A tyrosine sits on one helix of this site, forming a nonpolar patch with a nearby leucine and isoleucine amid many charged side chains. The target is a bacterial DUF4325 domain-containing protein, and the binder is a helical minibinder of 73 residues. Every structure and outcome here is a computed prediction, with no experiment behind it.

Target: MRILIKIKDLAGDFAENKDVAKDLRITKIMPTLADGKEVVLDFSGVSGTTQSFIHALISEPIRQFRDVALEKMHHKNCSDVVKEVIKTVYEYMQESLDSENYEE

Starting binder: SSLAEEAKEKAKITLRAAKRKDVSEEEKRFVEKKAEAAFKKIEENPDNEKLLRKIIKFLRELLHKTFLASLNN

Co-folded model of the target and the binder:
Amino acid sequence: MRILIKIKDLAGDFAENKDVAKDLRITKIMPTLADGKEVVLDFSGVSGTTQSFIHALISEPIRQFRDVALEKMHHKNCSDVVKEVIKTVYEYMQESLDSENYEE
Amino acid sequence: SSLAEEAKEKAKITLRAAKRKDVSEEEKRFVEKKAEAAFKKIEENPDNEKLLRKIIKFLRELLHKTFLASLNN
């Protein structure tokens, strides 16, 4: 079983409100991943976003759930702008995560 | 060994991601082939810590590439 989150319905066509992102993360994304279920983030109708919104939405799920988040979180119907913001946030997260997990 | 179980779990996650993500068929076949081969190596070498850590690193990188590829589709 999975949850579908329609970003436009909650954050509008330009997704930038960090409080909305934080609420979605805490009340829907994190509990769903903790239960071992999939999360679909549907960006239909979202023409733009900010790094702060995307960071607030996905960073802690990825930090805490690592591989599971990468498997079970899906980003659907993203415009090119939204894709680039998600990629940018993810790449910054990977740099931080690699530093935390480094062994030598 | 717990390291072998960790490595097998990563291989399973990577394989499921390849099947479920919106990636090209070429990428899907590549990731599936590599994850399945990794799983077999883990089962054949459950106590080889050096090999298992190399496999875990490889699977992590493969999963990350699969995630990024799914954003581009």

Each variant makes swaps in the reference, meaning the best binder so far, and is compared with it. We begin with the starting binder as the reference.

Q: Binder K21, in the loop after helix 1, hydrogen bonds to the backbone of target L70 and M73 and to H74, while lying against E71 and H74. What does K21L do?

A: The variant is predicted to bind more weakly, so K21 stays. No reliable bound arrangement emerges. Leucine offers a hydrocarbon chain but no ammonium group, so the missing hydrogen bonds are the likely cause.

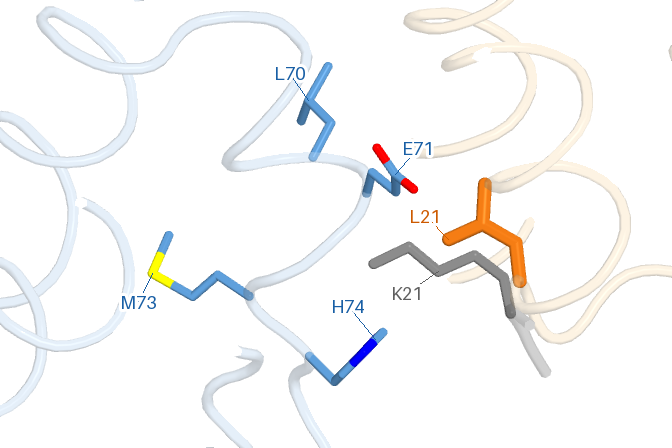
K21L beside target L70, E71, M73 and H74, with the old side chain gray, the new one orange and target residues blue. In every panel, a dashed line is a polar contact in that particular model; the discussion ignores those that don't recur across predictions.

Q: Suppose we combine K21F with R16K and N73Q. Binder R16, on helix 1, lies along target E71 and forms a salt bridge with it, while the terminal N73 grazes target K83. How does this compare?

A: It is predicted to bind far more weakly and is set aside. Its placement on the target is uncertain. Phenylalanine also lacks lysine's donor group, a plausible explanation, though the other swaps may contribute.

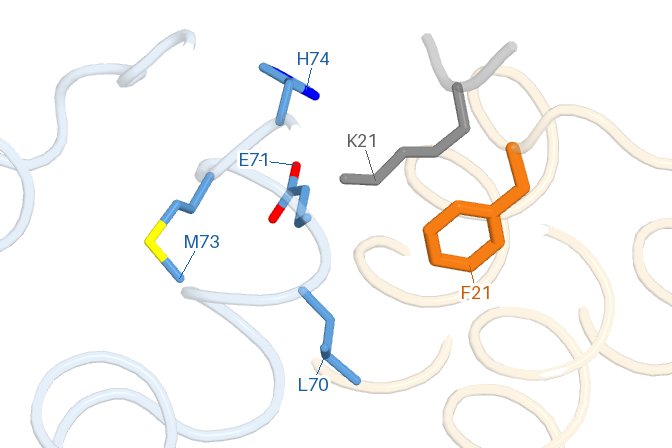
K21F with target L70, E71, M73 and H74.

Q: On binder helix 1, I13 rests against target D67 and E71, and A17 against E71. On helix 3, binder L71 meets target H75, I86 and K87. What follows from I13N, A17N and L71D?

A: Together they are predicted to destabilize the complex greatly, and none is kept. There is no dependable structure to inspect. Polar groups are costly to take out of water, which may explain the loss at these formerly nonpolar positions.

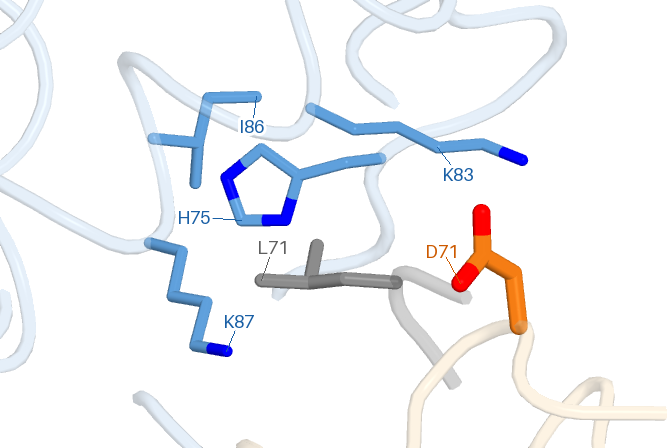
L71D, overlaid on the reference pose, with target H75, K83, I86 and K87.

Q: Binder F67, on helix 3, sets its ring against target L70, H75 and Y90. Binder loop residues D22 and N73 only brush target K76 and K83, respectively. What about D22E, F67L and N73S?

A: Weaker binding is predicted, and the reference stands. The variant cannot be placed with confidence. Leucine may fill the ring's space poorly, but that swap is not tested alone.

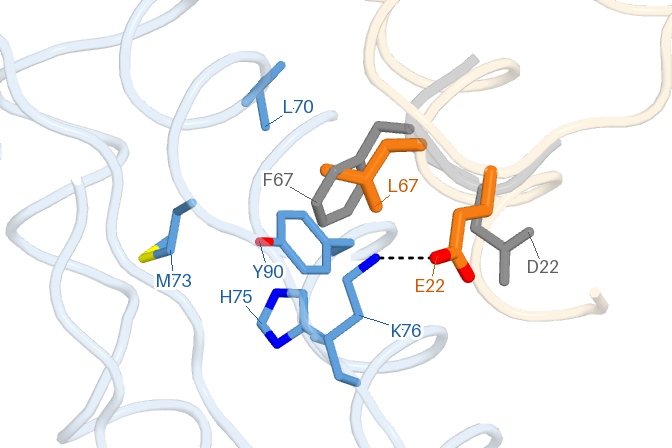
F67L and D22E with target L70, M73, H75, K76 and Y90.

Q: Binder R20, at the end of helix 1, forms a salt bridge with target E38. What do you expect from R20N?

A: This variant is predicted to bind more tightly and becomes the reference. N20 only skims target E38 and H74. Elsewhere, binder H64 gains a hydrogen bond to target Y90, and binder A17 loses its contact with target E71. Perhaps the shorter side chain lets the binder settle differently, though the contacts do not fully explain the gain.

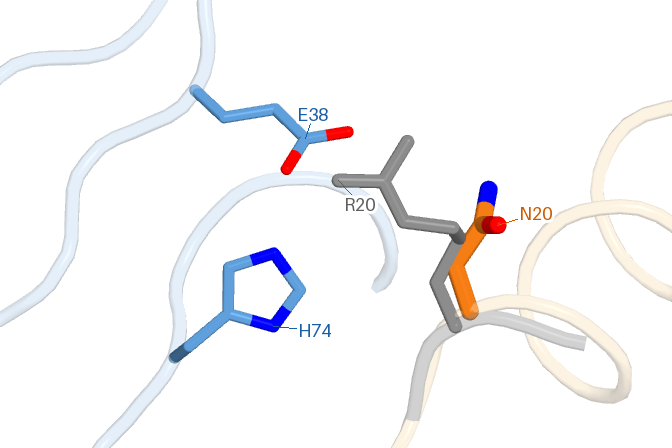
R20N with target E38 and H74.

Q: Binder K10, on helix 1, pairs its charge with target D67. On helix 3, binder R60 pairs with target D98, and binder L63 lies against target D67 and L70. Where do K10T, R60H and L63H take us?

A: They are predicted to destabilize the complex and are dropped. T10 hardly reaches target D67, but both histidines hydrogen bond to it, and H60 also bonds to target Q94. Meanwhile binder K21 loses its bonds to target M73 and H74, and binder E61 approaches the like-charged target D98. The new bonds may come at the price of a poorer overall fit.

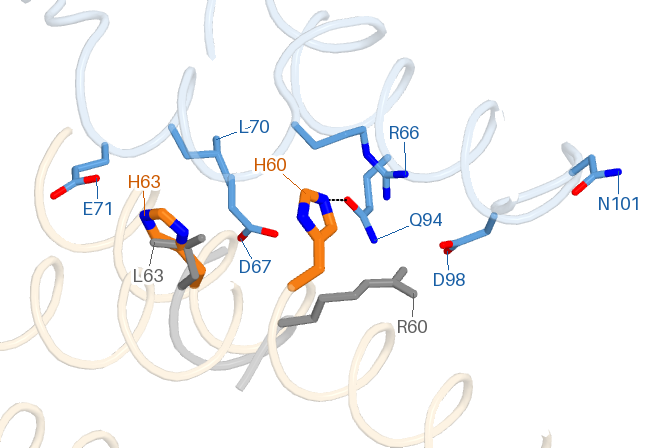
L63H and R60H with target R66, D67, L70, E71, Q94 and D98.

Q: Binder H64, on helix 3, touches target Y90 and Q94 and hydrogen bonds to the tyrosine. Binder L63 still meets target D67 and L70, and binder K21 bonds to the target backbone at L70, E71 and M73. What happens with K21Y, L63N and H64N?

A: The variant is predicted to bind much more weakly, so we keep the reference. No trustworthy pose is found. Disturbing the loop's hydrogen bonds and the helix's packing at once probably removes too much support.

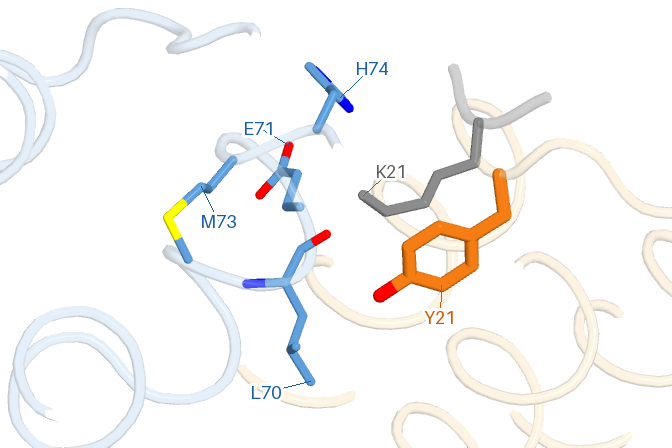
K21Y with target L70, E71, M73 and H74.

Q: Take that same histidine beside target Y90 and Q94, along with binder N72, which lightly touches target K83 from the end of helix 3. How do H64L and N72D fare?

A: The pair is predicted to stabilize the complex, and both carry forward. L64 rests against target Q94 without the old hydrogen bond, and D72 forms a salt bridge with target K87. Binder K10 gains packing against target D67, while binder L68 leaves target Y90. Either easier burial of leucine or the new charge pair could account for the gain.

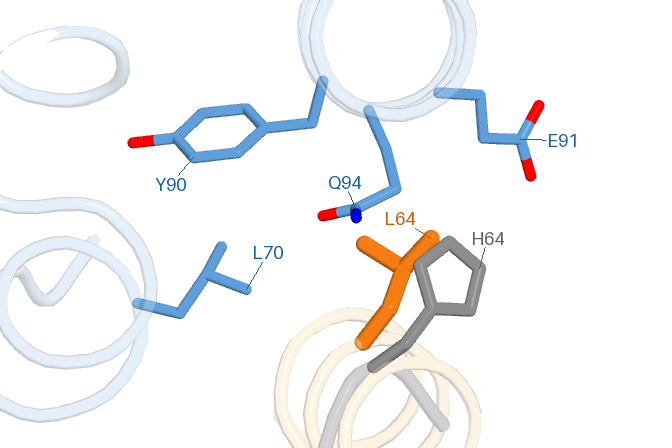
H64L with target L70, Y90, E91 and Q94.

Q: F67Y adds a hydroxyl to the ring facing target L70, H75 and Y90, and D72Q neutralizes the partner of target K87. What is their joint effect?

A: Binding is predicted to weaken, and neither is adopted. Y67 hydrogen bonds to target H75 but loses its packing with Y90, which binder L64 now contacts. Q72 makes only glancing contact with target K83 and K87. The altered ring packing, the lost salt bridge or both may be responsible.

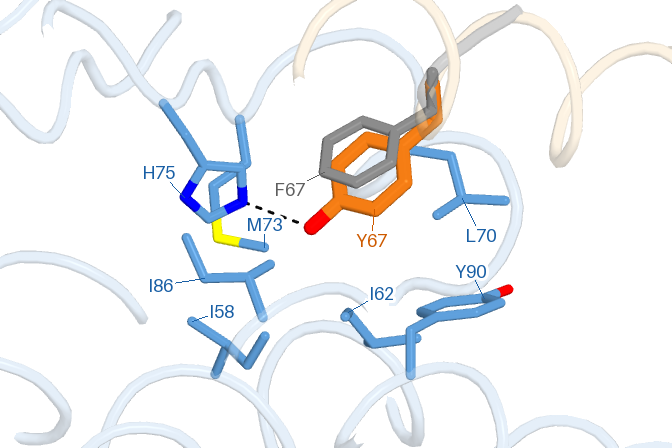
F67Y with target L70, M73, H75, I86 and Y90.

Q: Binder K10 and R60 still form salt bridges with target D67 and D98, respectively, while binder K28, on helix 2, has no lasting target contact. What comes of K10H, K28R and R60Y?

A: Tighter binding is predicted, giving a new reference. H10 hydrogen bonds to target D67, Y60 spreads across target R66, D67, L70 and Q94, and R28 stays out of steady contact. Binder L64 also gains target L70 and Y90. Broader packing plausibly outweighs the lost charge pairs.

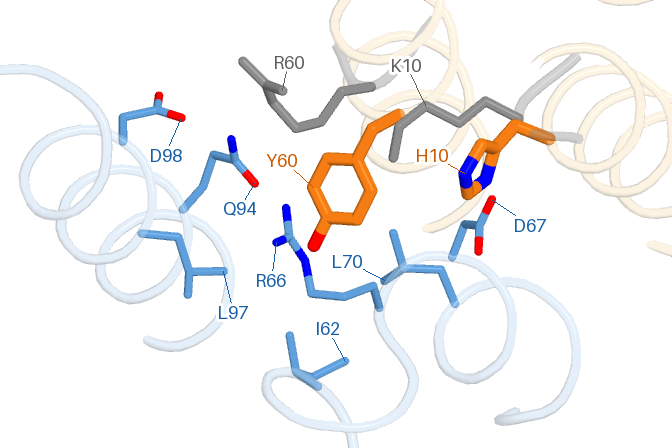
R60Y and K10H with target R66, D67, L70, Q94 and D98.

Q: Now H10A removes that bond to target D67, and Y60R replaces the broadly packed ring with the original arginine. K12E reverses a helix 1 charge that has no steady target partner. Which way does this go?

A: The swaps are predicted to stabilize the complex, and all enter the reference. A10 scarcely meets target D67, and R60 now forms a salt bridge there instead of with D98. It also makes a backbone hydrogen bond with target Q94 and lies against target R66 despite their like charges. Binder L64 trades target Y90 for E91, and binder L71 and D72 lose their contacts with target K87. Shrinking position 10 may free D67 for the arginine, though no variant isolates that idea.

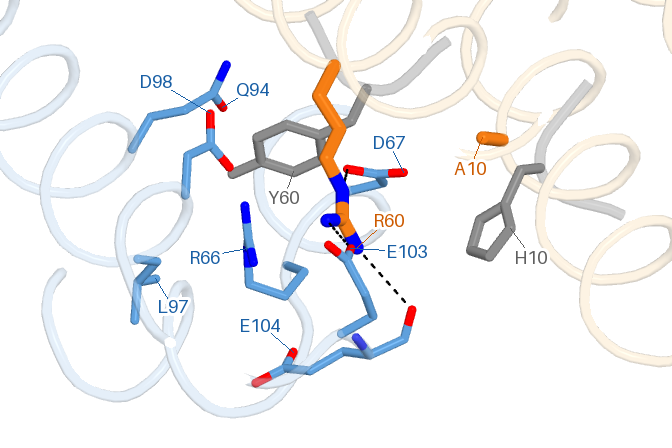
Y60R and H10A with target R66, D67, Q94 and D98.

Q: Binder D72 now only grazes target K83. What does D72Q do by itself?

A: Predicted binding is essentially unchanged, so D72 stays. Q72 grazes the same lysine, suggesting that the charge matters little here. This does not settle the earlier result with F67Y, since D72 then had a salt bridge to lose.

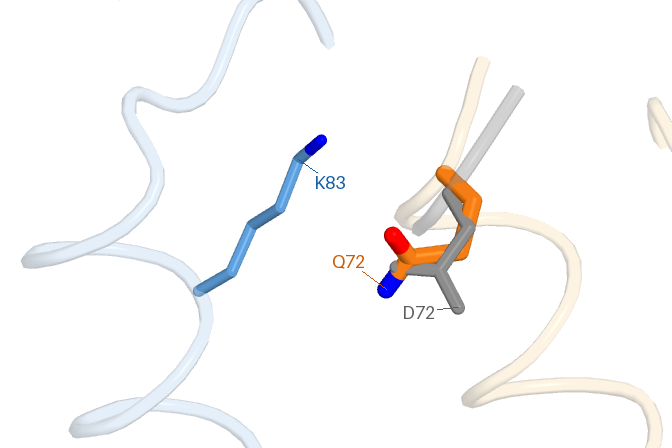
D72Q with target K83.

Q: On helix 3, binder R60 engages target R66, D67 and Q94, binder E61 brushes target Q94, and binder L64 contacts target L70, E91 and Q94. What if we make R60A, E61Q and L64S?

A: A large destabilization is predicted, and the variant is discarded. Neither A60 nor Q61 holds a target contact. S64 hydrogen bonds to target Y90, and binder D72 regains its salt bridge with target K87. These gains apparently cannot replace arginine's reach and leucine's bulk.

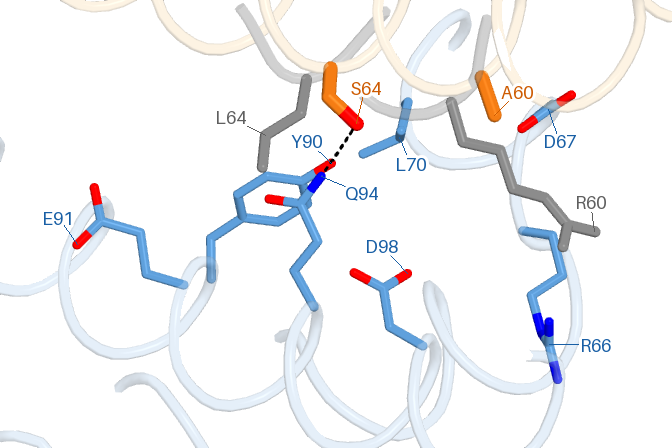
L64S and R60A with target R66, D67, L70, Y90, E91 and Q94.

Q: Binder K21 retains its hydrogen bond network. Binder L71 sits against target H75 and I86, with a backbone hydrogen bond to K83, while binder A69, also on helix 3, has no steady partner. What do K21Y, A69E and L71I bring?

A: The variant is predicted to bind more weakly, leaving the reference in place. Of the lysine's contacts, Y21 keeps only the bond to the target L70 backbone. I71 retains target H75 and I86 but loses the K83 bond, and E69 finds no partner. The thinner network at position 21 is a likely cause, consistent with K21L.

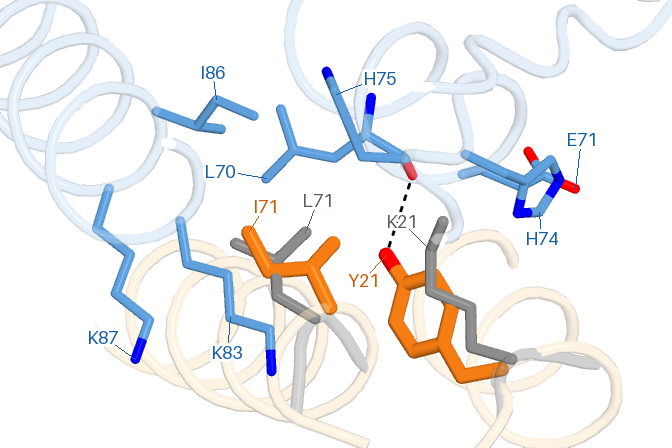
K21Y and L71I with target L70, E71, H74, H75, K83 and I86.

Q: Binder L63 lies against target D67 and L70. What does L63H do with no accompanying swap?

A: It is predicted to destabilize the complex severely, so leucine stays. H63 keeps both neighbors and adds a hydrogen bond to target D67. However, binder R16 and K21 lose packing against target E71, K21 loses its bond to that residue's backbone, and binder E61 nears target D98. The polar ring seems to unsettle the wider interface.

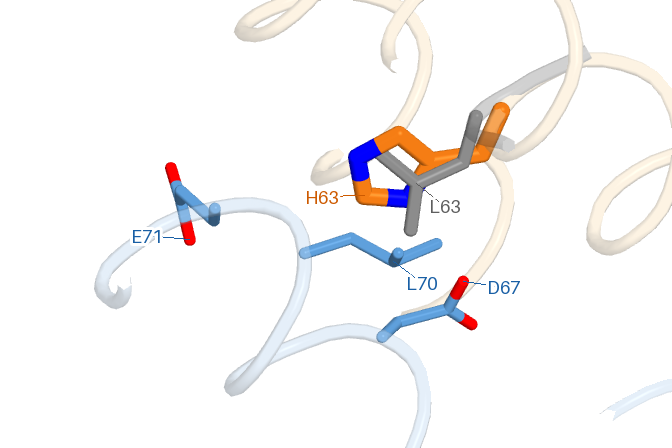
L63H with target D67, L70 and E71.

Q: What if L63H comes with R60L, replacing the charge partner of target D67, and L71N, replacing the leucine against target H75 and I86?

A: Far weaker binding is predicted, and the reference holds. The bound arrangement is too uncertain to read. Losing a salt bridge while making two packing positions polar probably strips support from much of helix 3.

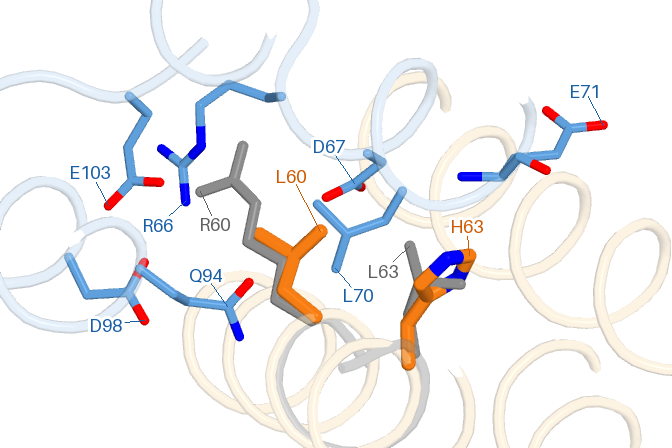
R60L and L63H, overlaid on the reference pose, with target R66, D67, L70, E71 and Q94.

The best design is the reference reached through H10A, K12E and Y60R. It differs from the start by K10A, K12E, R20N, K28R, H64L and N72D, and is predicted to bind far more tightly, with a confidently modelled interface.

Final binder: SSLAEEAKEAAEITLRAAKNKDVSEEERRFVEKKAEAAFKKIEENPDNEKLLRKIIKFLRELLLKTFLASLDN

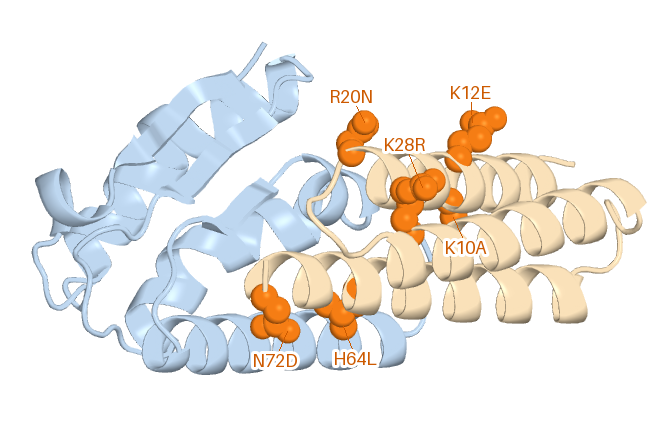
The final complex, with the target pale blue, the binder pale orange and side chains that differ from the start as orange spheres.

So what does this target want? The predictions favor a nonpolar face on binder helix 3, where L63, L64, F67, L68 and L71 cover target L70, H75, I86, Y90 and their neighbors. The case for leucine at 63 is the most direct. Positions 64, 67 and 71 are changed only alongside others, and 68 is never varied.

Around that face, they favor lysine at binder position 21 to donate hydrogen bonds to the target backbone and H74, and arginine at 60, accompanied by alanine at 10, to reach target D67. On helix 1, binder I13 supplies nonpolar packing and R16 a salt bridge to target E71, while asparagine is preferred to arginine at 20. Position 72 accepts aspartate or glutamine in the final design.

The predictions argue against replacing binder K21 with a nonpolar or aromatic residue, and against shrinking the helix 3 face or making it polar, even when the swap adds a hydrogen bond.